Nanobody mutations against an unannotated Rhodoluna protein

A helical glutamate, ringed by hydrogen bonds from the starting nanobody, marked the site on this target, an unannotated protein from Rhodoluna. All structures and binding outcomes here came from computation, not measurement.

Target sequence: MSKPSVLFICVHNAGKSQTAEALMKHLVGDEITVYSAGTGPDEKLAADAVLALAEIGVEVTDQFPKAIDEAILKSVDRVVILGDQAKVESIEGMKAEIETWLIIEPKEMGIQGEQRAAMVRDEILERVEQLAEELLG

Starting nanobody: QVQLVETGGGLVQPGGSLRLSCAASGFPFRYSWMGWARQVPGKGLEWVSRILSSGITRYQDSVKGRFTISRDNAKSTVYLQMNSLKPEDTAVYYCAKIAPGNRKAYDLWGQGTQVTVSS

Computed backbone of the complex, before any changes:
Amino acid sequence: MSKPSVLFICVHNAGKSQTAEALMKHLVGDEITVYSAGTGPDEKLAADAVLALAEIGVEVTDQFPKAIDEAILKSVDRVVILGDQAKVESIEGMKAEIETWLIIEPKEMGIQGEQRAAMVRDEILERVEQLAEELLG
Amino acid sequence: QVQLVETGGGLVQPGGSLRLSCAASGFPFRYSWMGWARQVPGKGLEWVSRILSSGITRYQDSVKGRFTISRDNAKSTVYLQMNSLKPEDTAVYYCAKIAPGNRKAYDLWGQGTQVTVSS
Repeated sequence: MSKPSVLFICVHNAGKSQTAEALMKHLVGDEITVYSAGTGPDEKLAADAVLALAEIGVEVTDQFPKAIDEAILKSVDRVVILGDQAKVESIEGMKAEIETWLIIEPKEMGIQGEQRAAMVRDEILERVEQLAEELLG
Repeated sequence: QVQLVETGGGLVQPGGSLRLSCAASGFPFRYSWMGWARQVPGKGLEWVSRILSSGITRYQDSVKGRFTISRDNAKSTVYLQMNSLKPEDTAVYYCAKIAPGNRKAYDLWGQGTQVTVSS
């Protein structure tokens, strides 16, 4: 019997989806298998996202931007797109339906810098905590 | 120093109320998952409630609707409001920090506070 599993997706797999992966691994990584990917991955992690995680004691290790792996997409229990820009079509044999989390965009409200990254991190944290409780019952 | 200190236990009649407090120090409380467990005489330790850093709460079925867990991040304090108390709620109540990685593992415990519900 395998652990429950989730794939977090955004466009670049540098900020939002990496944040979700890091947070869920930190909180319940012994109980849930966690992946992330991008529809158009960047070359490196977003520095502000990594710093915002470090502020709350969450270390990002062995994570890097990467494209969606079809085998992972097919096999995970939950697939979550963060934001409204990444477009992912269902493929034959997928276990999960694709769901979307609309994440606050503080830049649109004039909030920038470290405060912006912390607000995004904290909203993702709330969503990740809720998902973890759903997956583990 | 890292510690959890419970207060607020005591003797109360059935139907009464108590509010437990747990003062935390020495760790990043705001982003920690916290909970309450209880040791019932002659039985093992059982979880009562947990509260996540975002404020999401969970309760054991036997206390749902009667107990409310809450947190005050500015004071690094967790509370358990216990209403409509029954004799079967008699136990030593422990505040606990939930370990990263496994929500059923606790890595810090308080000393406990006695709650006795009796006529």

Numbering is sequential along each chain, not by an antibody scheme. The glutamate, target E129, was hydrogen-bonded to binder W33 in CDR1 and S53 and S54 in CDR2. Binder R50 and R58 formed salt bridges with target E133, binder Y31 lay against target I56, D122 and L125, and CDR3 reached target H26, E31 and L136. Each design was built on the incumbent, the best so far, and compared with it.

1. The predicted interaction of the P28L+G101Y variant gained strength over the starting design. In CDR1, L28 reached target I56, where proline had made no lasting contact. In CDR3, Y101 rested against target K25 and H26, keeping glycine's backbone hydrogen bond to H26 but not those to L27 and D30. Binder R103 traded its salt bridge with target E133 for packing against E31. Added nonpolar contact at either mutated position could explain the gain, and both mutations were carried forward.

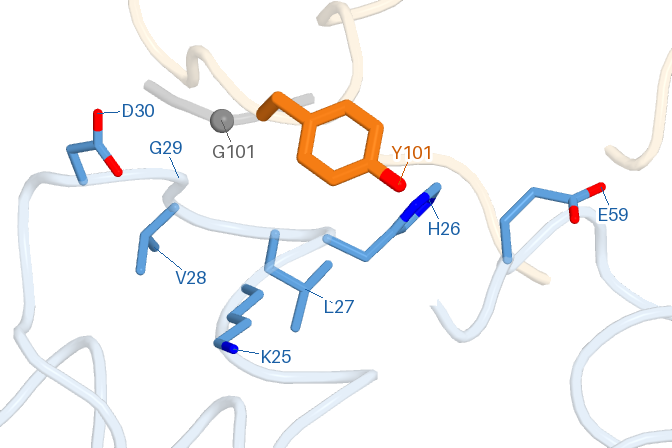
G101Y beside target K25, H26 and L27, with the old side chain gray, the new one orange and target residues blue. Dashes in these pictures mark polar contacts in a single prediction; the text goes by what most predictions agree on, which may be fewer bonds.

2. According to the prediction, Y31L+R58G made the binder far worse at holding the target. Y31 had supplied packing and hydrogen bonds to target R121 and D122, while R58 had engaged target E133 and G137. The variant could not be placed reliably. Leucine lacks the hydroxyl and glycine the charge, but the two costs could not be separated.

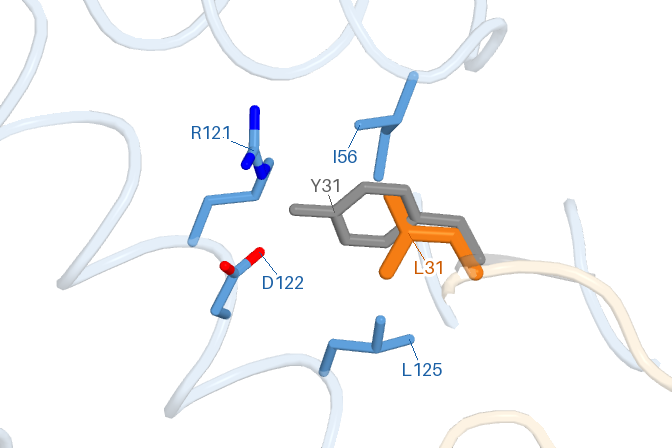
Y31L laid onto the earlier design's pose, with target I56, R121, D122 and L125.

3. Scored P100D+Y101G. Predicted verdict: neutral. In CDR3, aspartate lay against target H26 as proline had. Glycine gave up the ring's packing but made backbone hydrogen bonds with target H26 and L27, and binder R103 gained one to the backbone of target L136. These changes may have offset each other. The incumbent stayed.

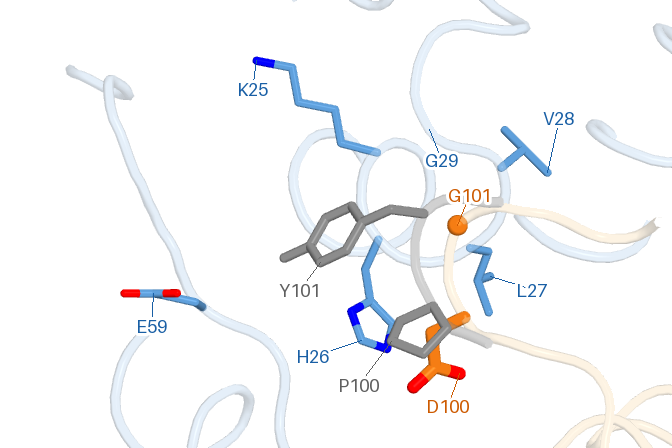
P100D and Y101G near target K25, H26 and L27.

4. With P100L, the modelled binder appeared to bind the target much less tightly. Leucine still touched target H26, while binder Y101 gained contact with target G29 and binder R103 stopped packing against target E31. These small shifts did not explain so large a loss.

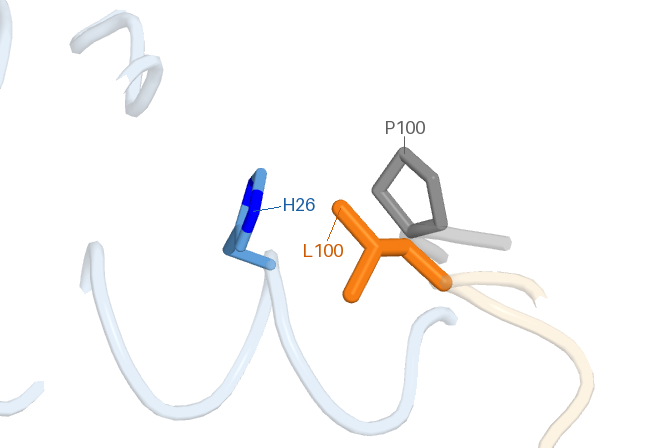
P100L beside target H26.

5. By the model's reckoning, the W33Y variant was about as good a binder as the incumbent. Tyrosine kept the contact with target L27 but lost tryptophan's hydrogen bond to E129, and binder L52 now also touched L27. A smaller aromatic ring seemed sufficient here, but the mutation was not adopted.

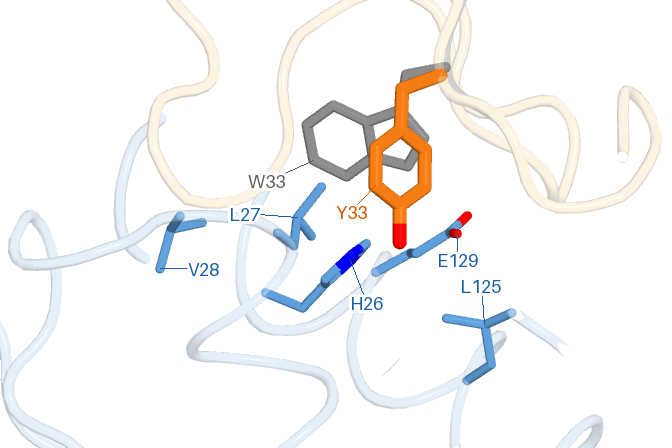
W33Y among target H26, L27 and E129.

6. In simulations of the complex, the I56V variant was predicted to bind less favorably than the incumbent. The binder's I56, in CDR2, had spanned target E129, Q130 and E133, whereas valine reached only E133. Isoleucine's extra carbon probably helped cover the nonpolar stems of these polar side chains.

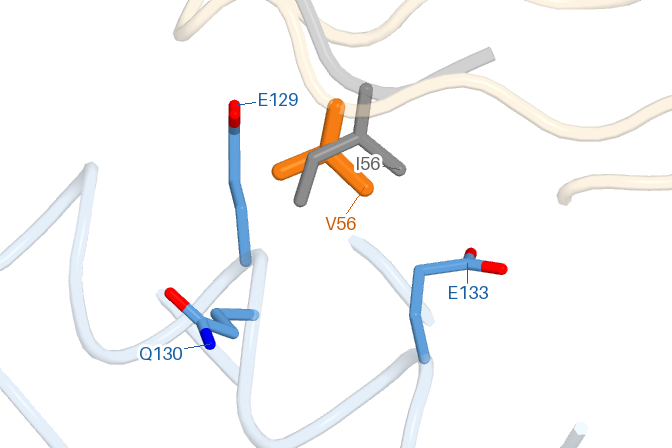
Binder I56V facing target E129, Q130 and E133.

7. The computed interaction of the R103I variant gained strength over the incumbent. In CDR3, arginine had touched target L136 and formed a salt bridge with target E31. Isoleucine kept only the L136 contact, and binder Y101 added a backbone hydrogen bond with target G29. A compact hydrophobic partner for the leucine may have been worth more than a salt bridge competing with water. R103I was carried forward.

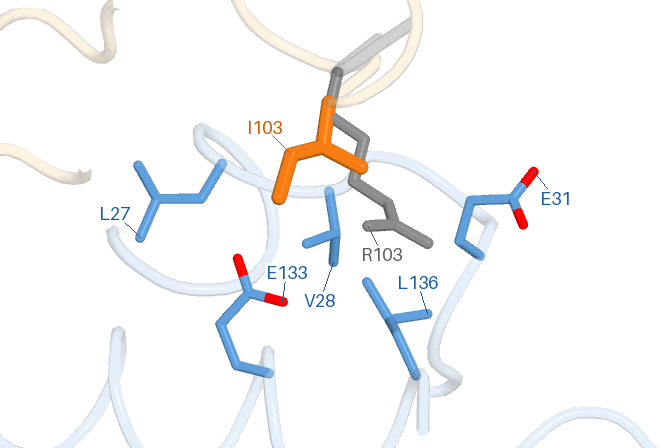
R103I near target L27, E31 and L136.

8. The prediction was that W33Y+R58T made the binder far worse at holding the target. No dependable binding geometry emerged. Since W33Y alone had been neutral in design 5, suspicion fell on R58T: threonine is short and uncharged, and could hardly replace arginine's salt bridge to target E133 or its hydrogen bond to the G137 backbone.

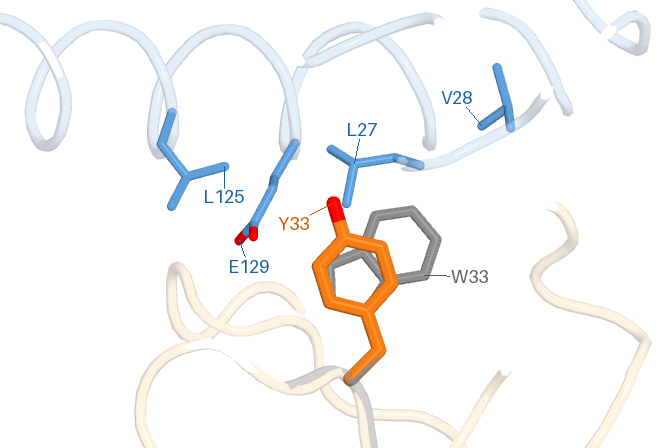
W33Y superimposed on the earlier design's pose, with target L27, V28, L125 and E129.

9. Scored Y31V. Predicted verdict: a large loss. The model found no convincing placement for the variant. This single mutation isolated the importance of binder Y31. Valine presumably could not cover target I56, D122 and L125 as the ring had, and its side chain offered no hydrogen bonds to R121 or D122.

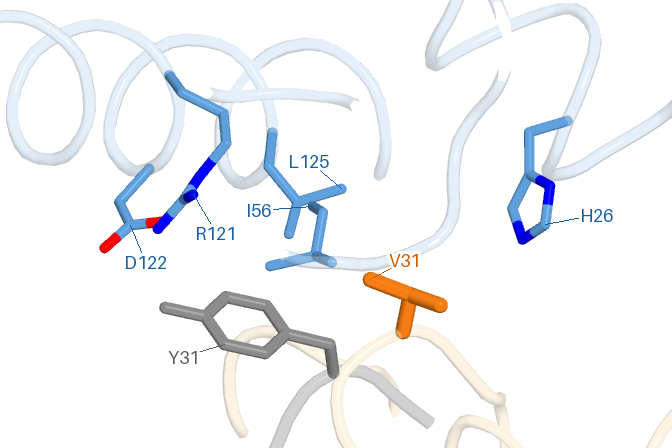
Y31V with target I56, R121, D122 and L125.

10. With W33L+L52K, the binder appeared in the model to bind far less tightly. W33 had contacted target L27 and E129, and L52 had lain across E129 and E133. The variant's position was too uncertain to assign new contacts. Lysine might seem suited to those glutamates, but any benefit failed to rescue a design that also lost an aromatic ring. Either mutation could have been responsible.

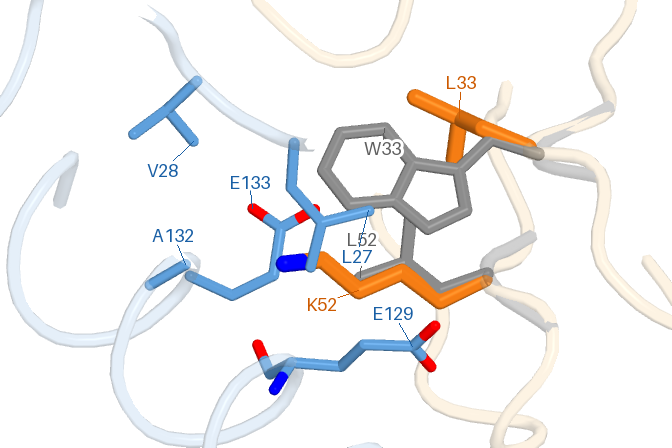
W33L and L52K laid onto the earlier design's pose, near target L27, E129 and E133.

11. By the model's reckoning, the S53Y variant was a much weaker binder than the incumbent. Tyrosine kept the backbone hydrogen bond to target E129 and packed against L125 and E129, but serine's side-chain hydrogen bond vanished. Binder R50 also lost its salt bridge to target E133, binder I56 its contact with E129, and R58 its hydrogen bond to G137. The bulky ring probably pushed CDR2 out of its close fit.

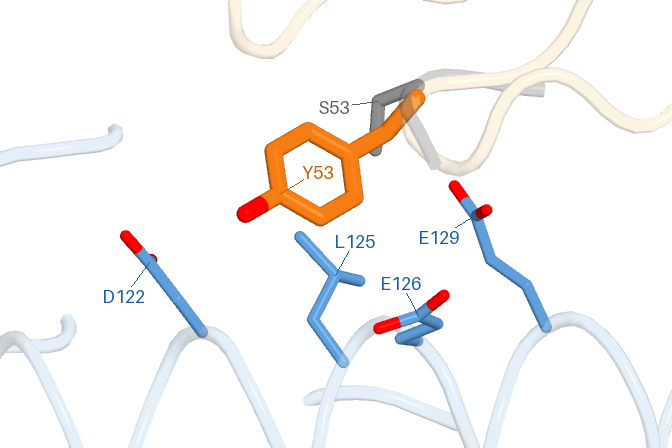
S53Y beside target D122, L125, E126 and E129.

12. In simulations with the target, the L52Y variant was predicted to bind less favorably than the incumbent. Tyrosine preserved the packing against target E129 and E133 and added a hydrogen bond to E133. However, binder R50 lost its salt bridge with target E133, and binder Y101 its backbone bond to target G29. The new hydroxyl may have displaced a more valuable partner of that glutamate.

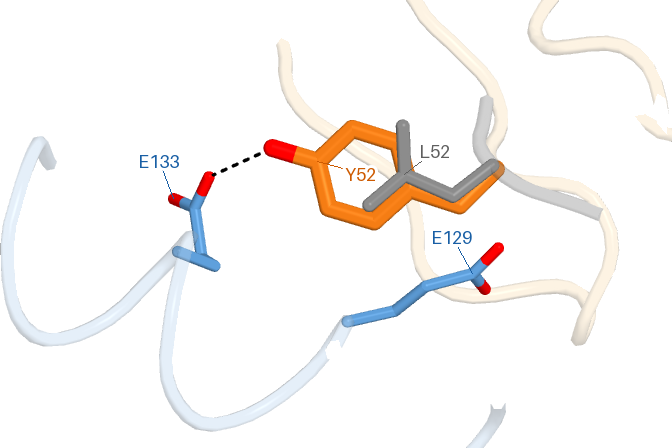
L52Y with target E129 and E133.

13. The predicted interaction of the W33Y+Y101T variant lost strength against the incumbent. Y33 again kept target L27 and gave up the bond to E129. T101 hydrogen-bonded with target H26, G29 and D30, but lacked tyrosine's packing against K25, H26 and G29. Given design 5, the likelier cause was position 101, where extra polar bonds apparently did not replace the ring.

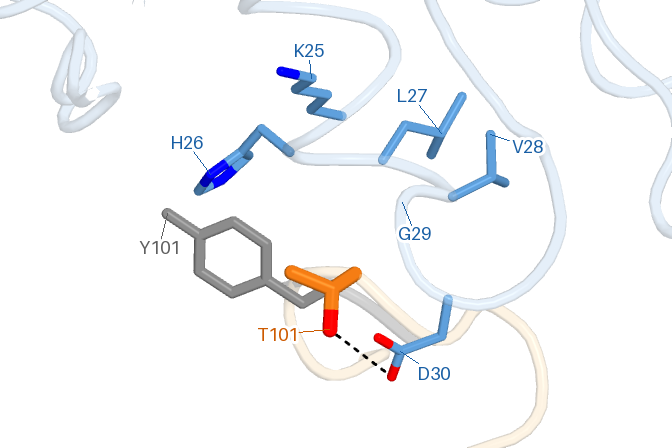
Y101T alongside target K25, H26, G29 and D30.

14. According to the prediction, L52E+R58N left the binder far worse at holding the target. The complex had no trustworthy arrangement. The mutations put a negative charge where leucine had met target E129 and E133, and removed arginine's salt bridge to E133. Repulsion and lost attraction were both plausible, though neither was tested alone.

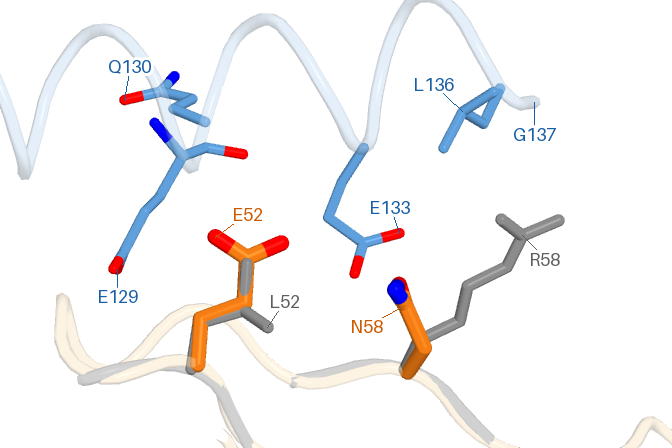
L52E and R58N superimposed on the earlier design's pose, with target E129, E133 and G137.

15. Scored W33Y+K104R. Predicted verdict: gain. In CDR3, K104 had lacked a stable partner, whereas arginine lay against target E31 and formed a salt bridge with it. Y33 kept target L27 and exchanged the E129 bond for packing and a hydrogen bond with H26. Binder R58 and Y101 lost their bonds to the backbones of target G137 and G29, respectively. The earlier neutrality of W33Y pointed toward K104R, but the new H26 contacts left room for a joint effect. Both mutations entered the incumbent.

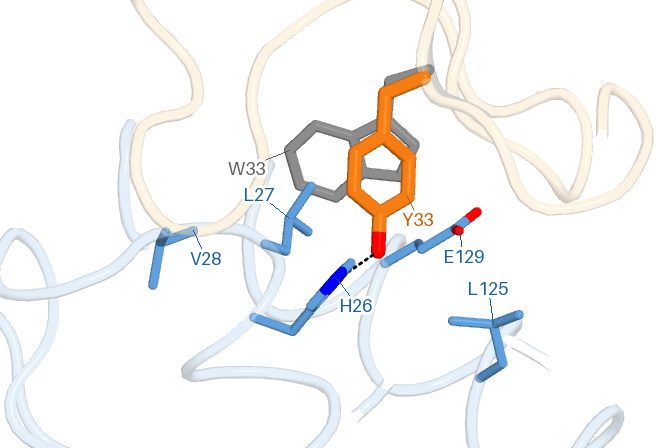
W33Y near target H26, L27 and E129.

16. With Y101G+R104Y, the modelled binder appeared to bind less tightly. Glycine made backbone hydrogen bonds with target H26 and G29 but lost the packing against K25 and H26. Y104 touched target E31 without a salt bridge, and binder Y33 lost its hold on H26. The missing ring, the missing charge or both could have mattered, and the incumbent stayed.

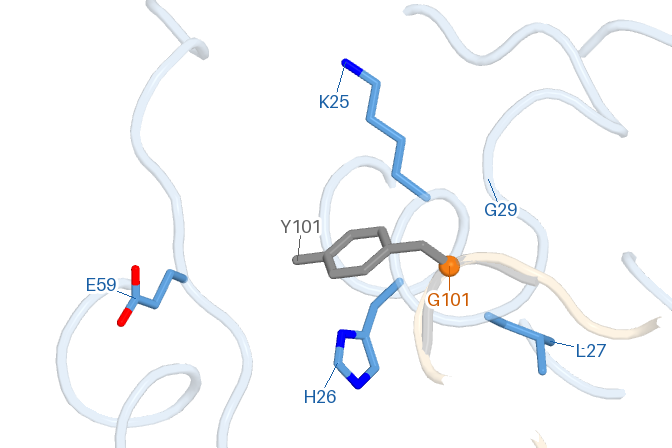
Y101G beside target K25, H26 and G29.

The best overall was design 15, carrying P28L+W33Y+G101Y+R103I+K104R. It was predicted to bind far better than the starting nanobody, with a confidently modelled interface.

Final sequence: QVQLVETGGGLVQPGGSLRLSCAASGFLFRYSYMGWARQVPGKGLEWVSRILSSGITRYQDSVKGRFTISRDNAKSTVYLQMNSLKPEDTAVYYCAKIAPYNIRAYDLWGQGTQVTVSS

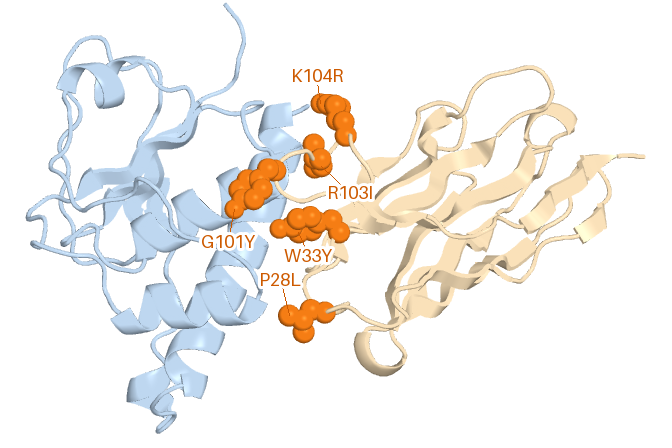
The whole final complex, with the target pale blue, the binder pale orange and side chains that differ from the start as orange spheres.

Against the target's acidic helix, the predictions favored keeping the original anchors. Binder Y31 supplied a ring and hydroxyl for target I56, R121, D122 and L125. Small serines at binder 53 and 54 hydrogen-bonded to target E129, aliphatic L52 and I56 covered the stems of E129 and E133, and arginines at 50 and 58 paired with E133. Of these, R50 and S54 were never mutated, so their case rested on contacts alone.

Around that core, the predictions favored hydrophobic isoleucine at binder 103, against target L27 and L136. With support only from paired mutations, they also favored leucine at 28 for target I56, tyrosines at 33 and 101 around target H26, and arginine at 104 for target E31. They argued against aliphatic replacements for binder Y31, bulky rings at 52 or 53, a shorter side chain at 56 and leucine in place of P100. Every design that removed R58, always alongside another mutation, was predicted to bind far worse.